Biochemist: A methionine sits in one of the target's helices, between a valine and a nearby pair of arginines. What protein is this, and what binder do we start from?

Structural biologist: It is a bacterial MarR family transcriptional regulator, paired with a 75-residue helical minibinder. The structures are computed, and every effect on binding is a judgment drawn from those models, with nothing measured.

Target: MAQVVRANYNRMQVHLGKLGLYPGQPPILFMLWEQDGRTQTELCERLELKPATITVMLRRMEKAGLIKRKTDENDLRVSRVYLTEQGRQIRSKVEEAVRALDDECFDGFIEEEKVLLRRFLIHIRNNLIKS

Starting binder: SEEEEDKEILKELRGELEELVKAVKENGDPKAIKELKSTKVFYLNEAHLSEDPDEKKTYYFMYNKAMQVLEEAEQ

Co-folded model of the target and the binder:
């Protein structure tokens, strides 16, 4: 399983690199496409990263023109993250890259095999999230 | 300056690494383990992206440290 995860990560880098994106940026973008104006704290919590780590990632995205950070109007201690026009417009290309990776990953599978694999992965996940 | 800002950020990142390492080694904290796994990936990415040799070396060091701590925690 670890080898599959590493291979998937490496192939995603190839697809993202064609768009000028770096690892870690797409999860932030997906959160913002779902709901713009999220706080840095929400990003830290959802991504399970520490504040300085998120700050470095956001700084790179801001320099790339994908996001802007603003102090919250109601609480000056809160920093909110907003998509730029560029950050909104790159969504379709990122989604296409994710689909392309998915197609590559399942090349040579028939539909029945995909259904079985999905069921097996769900079963493993359910066993692991038991308390 | 940007160089001074970058050095201050690296100091903060080292502090975050030390905090996570302590939580993993002393408590086996499942949350700290997850955070260290995510942060390890970040260190490697920054090492690849950094153009400054000293900065690149620092990120590789932090990556290797995170790897070592995670491997020990899994034994």
């Amino acid at each position: 399983m670890a080898q599959v995860v590493r291979a998937n990560y490496n192939r995603m880098q190839v697809h993202l690199g064609k768009l000028g994106l770096y690892p870690g940026q797409p999860p932030i973008l997906f959160m913002l496409w779902e709901q713009d104006g999220r706080t840095q704290t929400e990003l830290c919590e959802r991504l399970e990263l520490k504040p300085a780590t998120i700050t470095v990632m956001l700084r790179r995205m801001e320099k790339a023109g994908l996001i802007k950070r603003k102090t919250d109007e109601n609480d000056l201690r809160v920093s909110r993250v907003y998509l730029t026009e560029q950050g909104r417009q790159i969504r379709s290309k990122v989604e296409e890259a994710v689909r392309a990776l998915d197609d590559e990953c399942f090349d040579g599978f028939i539909e029945e095999e995909k259904v079985l694999l999905r069921r097996f992965l769900i079963h493993i996940r359910n066993n692991l999230i038991k308390s | 300056s940007e160089e001074e800002e970058d050095k201050e950020i690296l100091k903060e990142l080292r502090g975050e690494l030390e905090e996570l390492v302590k939580a993993v080694k002393e408590n086996g904290d499942p949350k700290a383990i997850k955070e260290l796994k995510s942060t390890k990936v970040f260190y490697l990415n920054e090492a690849h992206l950094s153009e400054d040799p000293d900065e690149k070396k620092t990120y590789y060091f932090m990556y290797n440290k995170a790897m070592q701590v995670l491997e020990e925690a899994e034994q």

Biochemist: In the binder's second helix, Ser38 rests against target Leu49, and Glu46 forms a salt bridge with target Arg60. Is binding impaired by alanine in place of Ser38 and methionine in place of Glu46?

Structural biologist: Yes, it's predicted to be impaired, so the starting design remains the current lead. Ala38 keeps its contact, and Met46 lies against target Val56 and Arg60. Losing the charge pair probably hurts, though the two substitutions aren't separated.

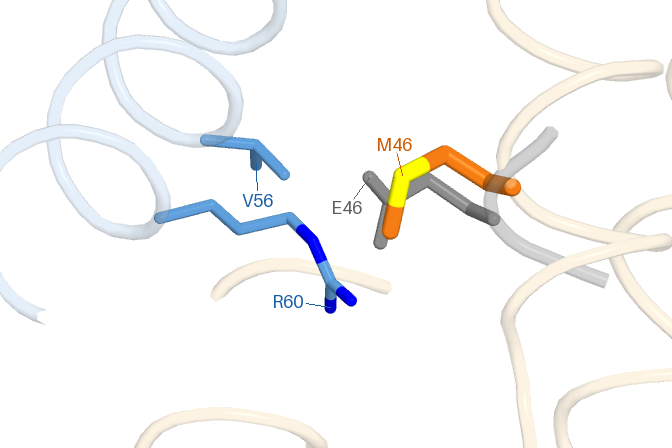
Methionine in place of Glu46 near target Val56 and Arg60, with the old side chain gray, the new one orange and target residues blue. Throughout, dashed lines are the polar contacts of just the one model drawn; only those that persist from model to model count as bonds in the text.

Biochemist: First-helix Leu13 touches target Ala52 and Thr53. In the second helix, Glu35 touches target Glu48 and pairs with Lys50, while Thr39 grazes target Leu49 and Thr53. Would valine in place of Leu13, glutamine in place of Glu35 and leucine in place of Thr39 leave binding unaffected?

Structural biologist: No, predicted binding rises, and this becomes the current lead. Val13 keeps only Ala52, Gln35 keeps Glu48, and Leu39 settles against target Leu49, Lys50 and Thr53. Fuller packing or less repulsion near Glu48 could each contribute.

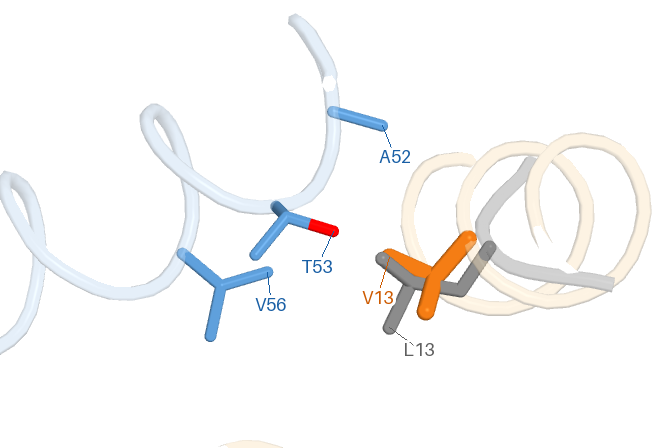
Valine in place of Leu13, with target Ala52, Thr53 and Val56.

Biochemist: First-helix Glu19 forms a salt bridge with target Lys50. Does leucine in place of Glu19 make the association less stable?

Structural biologist: Yes, less stable in the model. Leu19 finds no lasting contact, so the likely cost is the charge pair, which a hydrocarbon cannot supply.

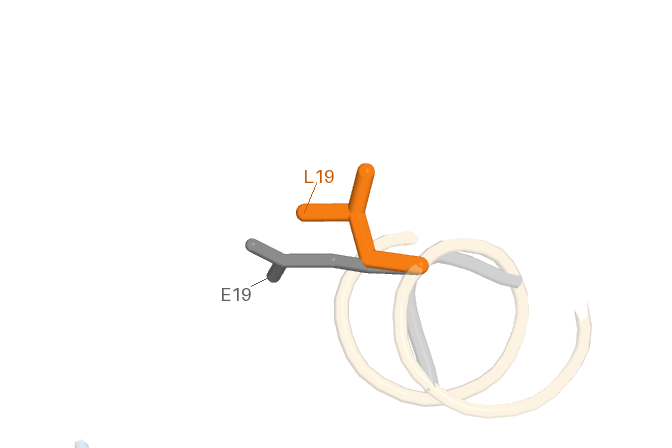
Leucine in place of Glu19, with the old binder laid onto the new pose.

Biochemist: First-helix Arg14 has no steady target contact. In the second helix, Phe42 covers target Thr53, Val56 and Met57, and the binder's Leu49 touches target Tyr22 and Arg60. Do glycine in place of Arg14, leucine in place of Phe42 and alanine in place of Leu49 strengthen or weaken binding?

Structural biologist: They're predicted to weaken it greatly. Leu42 loses Val56, Ala49 loses Tyr22, and the binder's Leu39 and Glu46 shed contacts too. Smaller side chains may leave gaps, and glycine may loosen its helix.

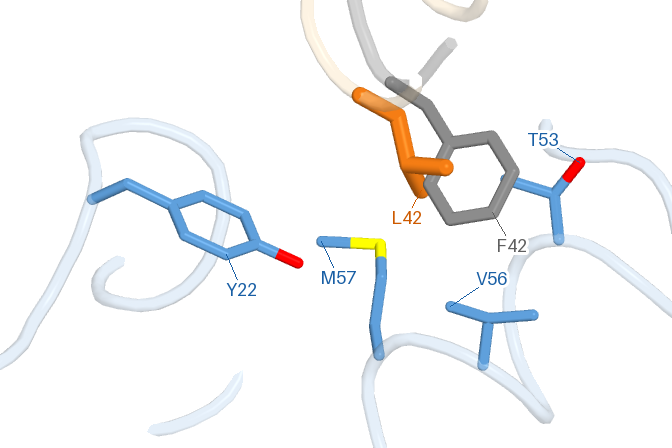
Leucine in place of Phe42, with target Tyr22, Thr53, Val56 and Met57.

Biochemist: The binder's Lys34 and Gln35 both touch target Glu48, the lysine through a salt bridge. How would you describe the impact of glutamine in place of Lys34 and proline in place of Gln35?

Structural biologist: Strongly negative, by prediction, and the binder can no longer be placed reliably. Proline may disrupt the second helix, but a charge pair goes at the same time.

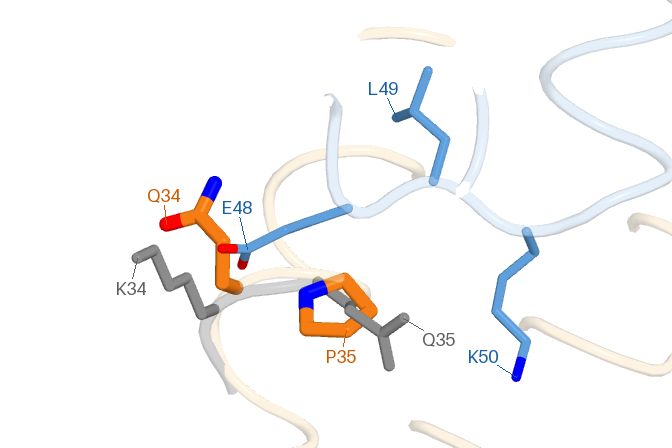
Proline in place of Gln35 and glutamine in place of Lys34, laid onto the earlier pose beside target Glu48, Leu49 and Lys50.

Biochemist: First-helix Glu12 brushes target Ala52, and third-helix Tyr59 brushes target Val56. Is binding impaired by aspartate in place of Glu12 and glutamate in place of Tyr59?

Structural biologist: Yes, severely, the prediction says. Asp12 loses touch, Glu59 pairs with target Arg60, and the binder shifts, giving up first-helix contacts with target Lys50, Ala52 and Thr55. New salt bridges apparently don't compensate for that rearrangement.

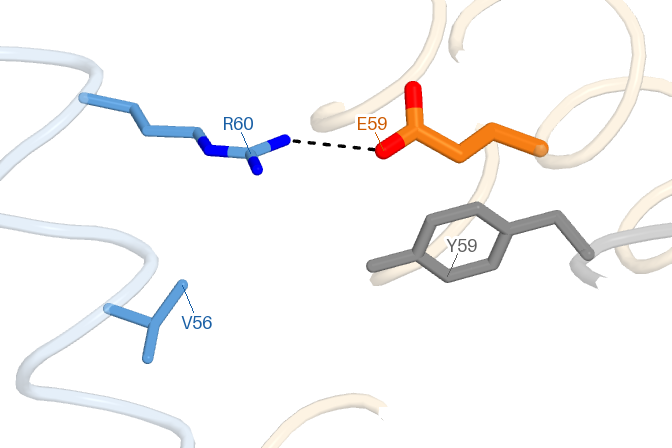
Glutamate in place of Tyr59, with target Val56 and Arg60.

Biochemist: Back to the binder's Leu49, against target Tyr22 and Arg60. Is it true that tyrosine in its place would leave binding unaffected?

Structural biologist: Yes, essentially unaffected in the model, and the current lead stays. Tyr49 keeps Tyr22 and trades Arg60 for target Pro23, perhaps an even exchange of packing.

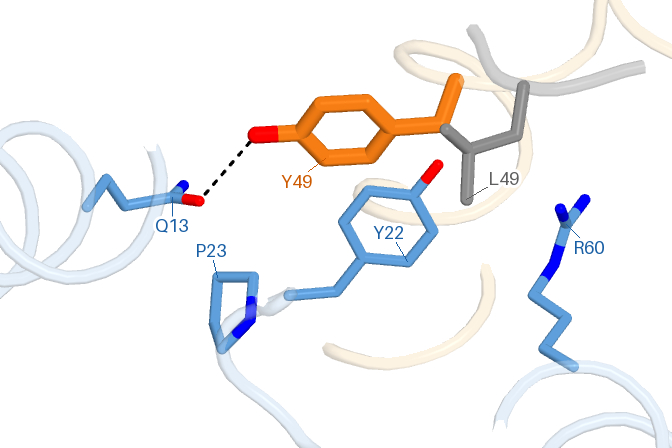
Tyrosine in place of binder Leu49, with target Gln13, Tyr22, Pro23 and Arg60.

Biochemist: In the second helix, Ser38 now only skims target Leu47, Glu48 and Leu49, while Asn45 touches target Pro23. Do phenylalanine in place of Ser38 and serine in place of Asn45 destabilize the association?

Structural biologist: No, the modelled association becomes more stable, making this the current lead. Ser45 keeps Pro23, and Phe38 reaches target Gly24, Pro27, Leu49 and Met57. The ring plausibly fills a nonpolar hollow, though Ser45 may share the credit.

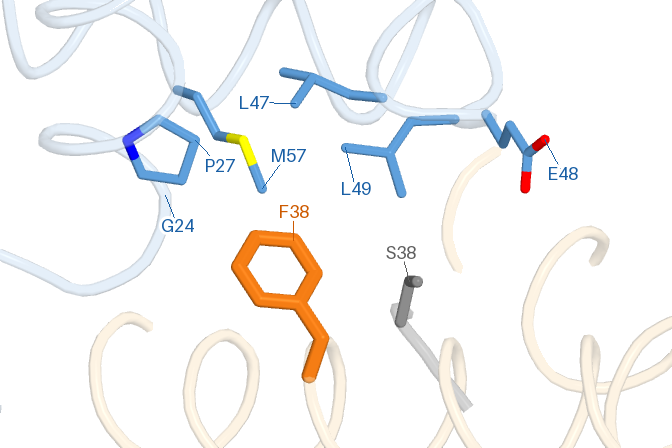
Phenylalanine in place of Ser38, with target Gly24, Pro27, Leu47, Glu48, Leu49 and Met57.

Biochemist: With Phe38 in that hollow, is glycine in its place predicted to strengthen or weaken binding?

Structural biologist: Predicted to weaken it sharply. Gly38 holds no contact with the target. That supports the ring's importance, although glycine's poor fit in helices may add to the loss.

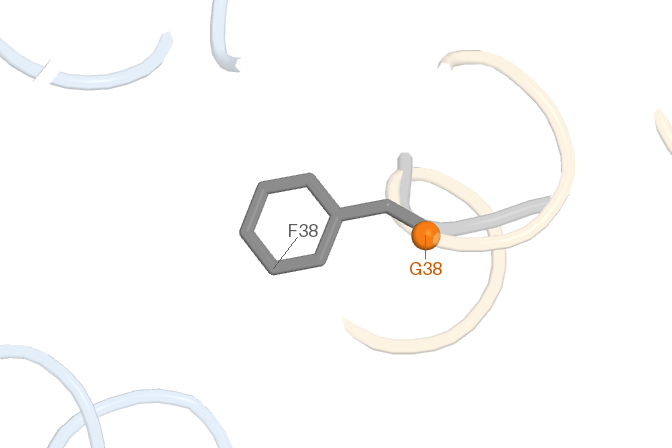
Glycine in place of Phe38, with the old binder laid onto the new pose.

Biochemist: The binder's Phe42 still covers target Thr53, Val56 and Met57. What is the impact of arginine in place of Phe42?

Structural biologist: Very negative, most likely, as the prediction yields no dependable binding arrangement. Burying a charge on this largely nonpolar patch is presumably costly.

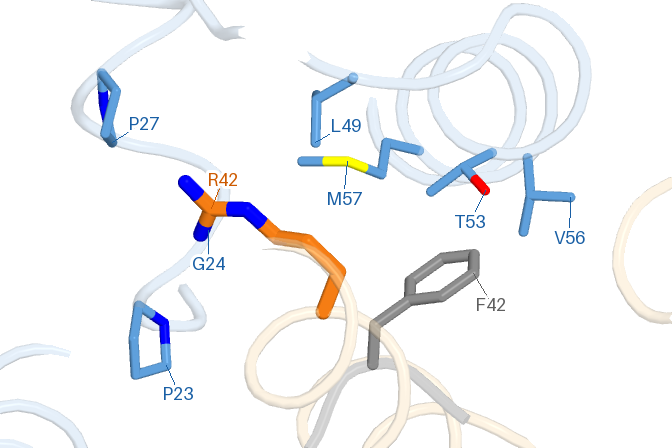
Arginine in place of Phe42, with target residues including Thr53, Val56 and Met57.

Biochemist: The binder's Ile9 touches target Ala52, Glu19 pairs with target Lys50, and Gln35 hydrogen-bonds to the backbone of target Leu47 and Glu48. Is binding impaired by aspartate in place of both Ile9 and Glu19, with leucine in place of Gln35?

Structural biologist: Yes, computed binding is impaired. Asp9 gains a salt bridge with target Arg59, but the shorter Asp19 hardly reaches Lys50, and Leu35 touches Glu48 without the hydrogen bonds. Those losses may outweigh the gain.

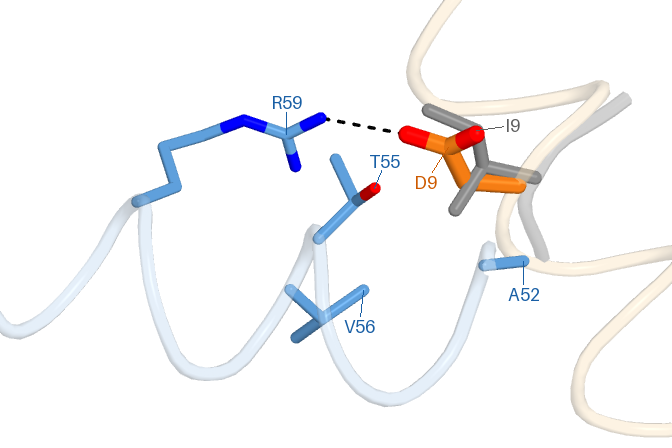
Aspartate in place of Ile9, with target Ala52, Thr55, Val56 and Arg59.

Biochemist: Second-helix Val41 touches target Pro23. Would glutamate in place of Val41 leave binding unaffected?

Structural biologist: No, it's expected to rise, and this variant becomes the current lead. Glu41 keeps Pro23 and also reaches target Tyr9. Its length may help, but no new salt bridge or hydrogen bond explains the gain.

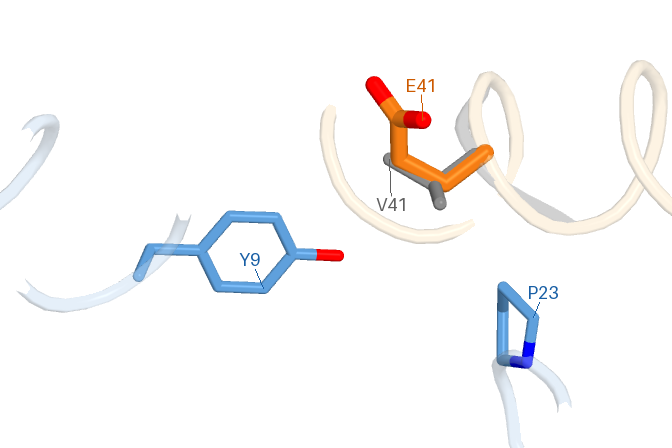
Glutamate in place of Val41, with target Tyr9 and Pro23.

Biochemist: Does asparagine in place of Phe42, over target Thr53, Val56 and Met57, make the association less stable?

Structural biologist: Yes, far less stable in the model. Asn42 retains only Met57. A small amide probably can't cover the surface that the ring does.

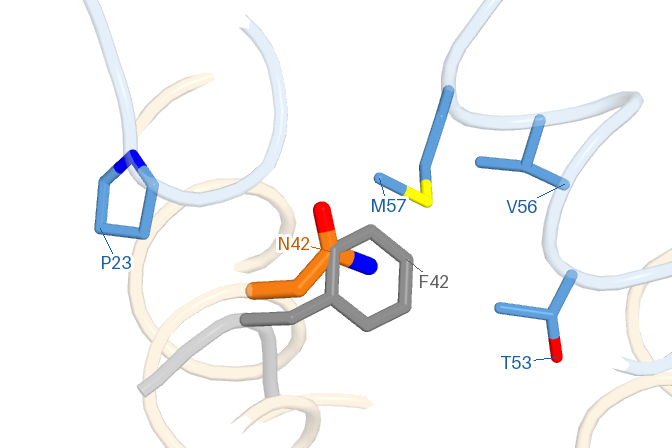
Asparagine in place of Phe42, with target Pro23, Thr53, Val56 and Met57.

Biochemist: The binder's Glu46 lies against target Val56 and forms its salt bridge with Arg60. Does glutamine in place of Glu46 strengthen or weaken binding?

Structural biologist: It's predicted to weaken it greatly. Gln46 still touches and hydrogen-bonds to Arg60, but loses the salt bridge and Val56. Since the shapes are so similar, the charge seems to matter, which fits the methionine variant too.

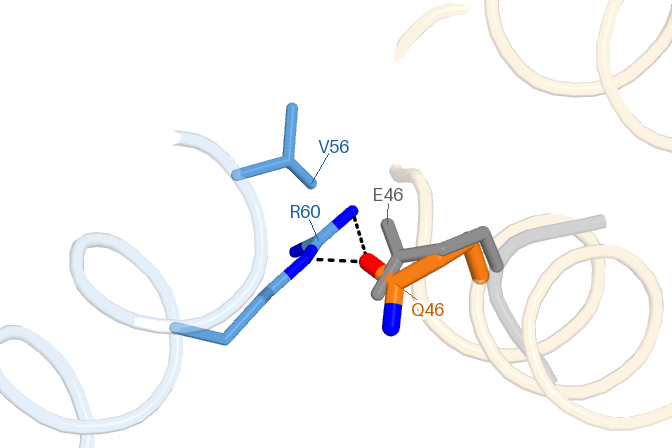
Glutamine in place of Glu46, with target Val56 and Arg60.

Biochemist: And how would you describe serine in place of Phe42, on that same patch around target Met57?

Structural biologist: Strongly negative, going by the prediction. Ser42 merely grazes target Pro23 and Met57, likely leaving the patch uncovered.

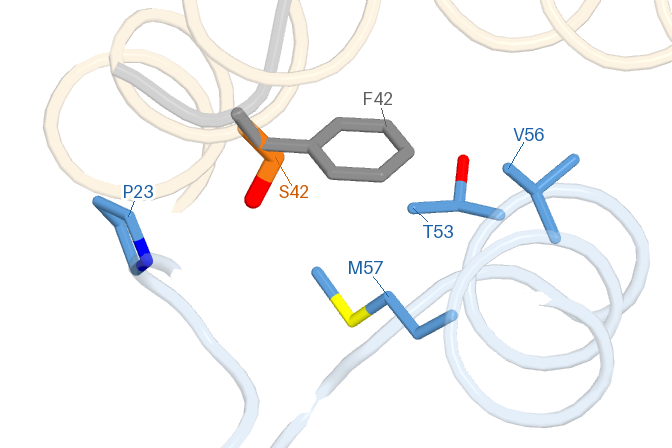
Serine in place of Phe42, with target Pro23, Thr53, Val56 and Met57.

Biochemist: First-helix Glu16 hydrogen-bonds to target Thr53 and the Lys50 backbone. Glu46 pairs with target Arg60, and the binder's Leu49 touches that arginine and Tyr22. Is binding impaired by leucine in place of Glu16, aspartate in place of Glu46 and glutamine in place of Leu49?

Structural biologist: Yes, the predicted loss is large, with no trustworthy placement of the binder. Removing hydrogen bonds, shortening the acid and making a nonpolar contact polar could each be responsible.

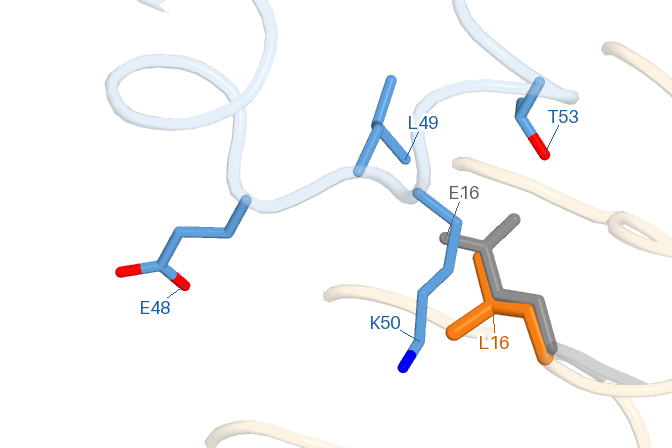
Leucine in place of Glu16, laid onto the earlier pose beside target Glu48, Leu49, Lys50 and Thr53.

Biochemist: Which design comes out best overall?

Structural biologist: The Glu41 variant, which carries forward Val13, Gln35, Leu39, Phe38 and Ser45. Its predicted binding is far better than the starting design's, and its interface is modelled with confidence.

Final binder: SEEEEDKEILKEVRGELEELVKAVKENGDPKAIKQLKFLKEFYLSEAHLSEDPDEKKTYYFMYNKAMQVLEEAEQ

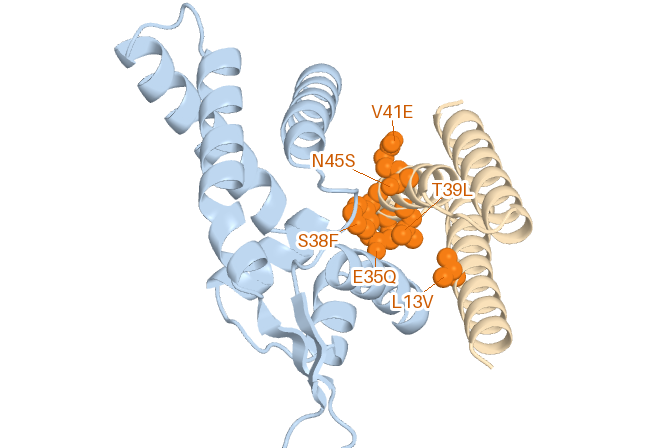
The final complex, with the target pale blue, the binder pale orange and side chains that differ from the start as orange spheres.

Biochemist: So what does this target want from a binder?

Structural biologist: The predictions favor aromatic rings at binder positions 38 and 42, covering the nonpolar surface around target Leu49, Val56 and Met57. Around them, they favor glutamate at 46 for target Arg60, at 19 for Lys50, and at 41 beside Tyr9 and Pro23. Position 49 accepts leucine or tyrosine against target Tyr22. With less direct evidence, they support keeping the backbone hydrogen bonds from Glu16 and Gln35, the packing of Leu39, and Glu5 and Asp6 facing target Arg59.

They argue against small or charged side chains at 42, removing the ring at 38, neutralizing 19 or 46, and probably proline or glycine within the contacting helices. An extra salt bridge isn't enough when established contacts are lost.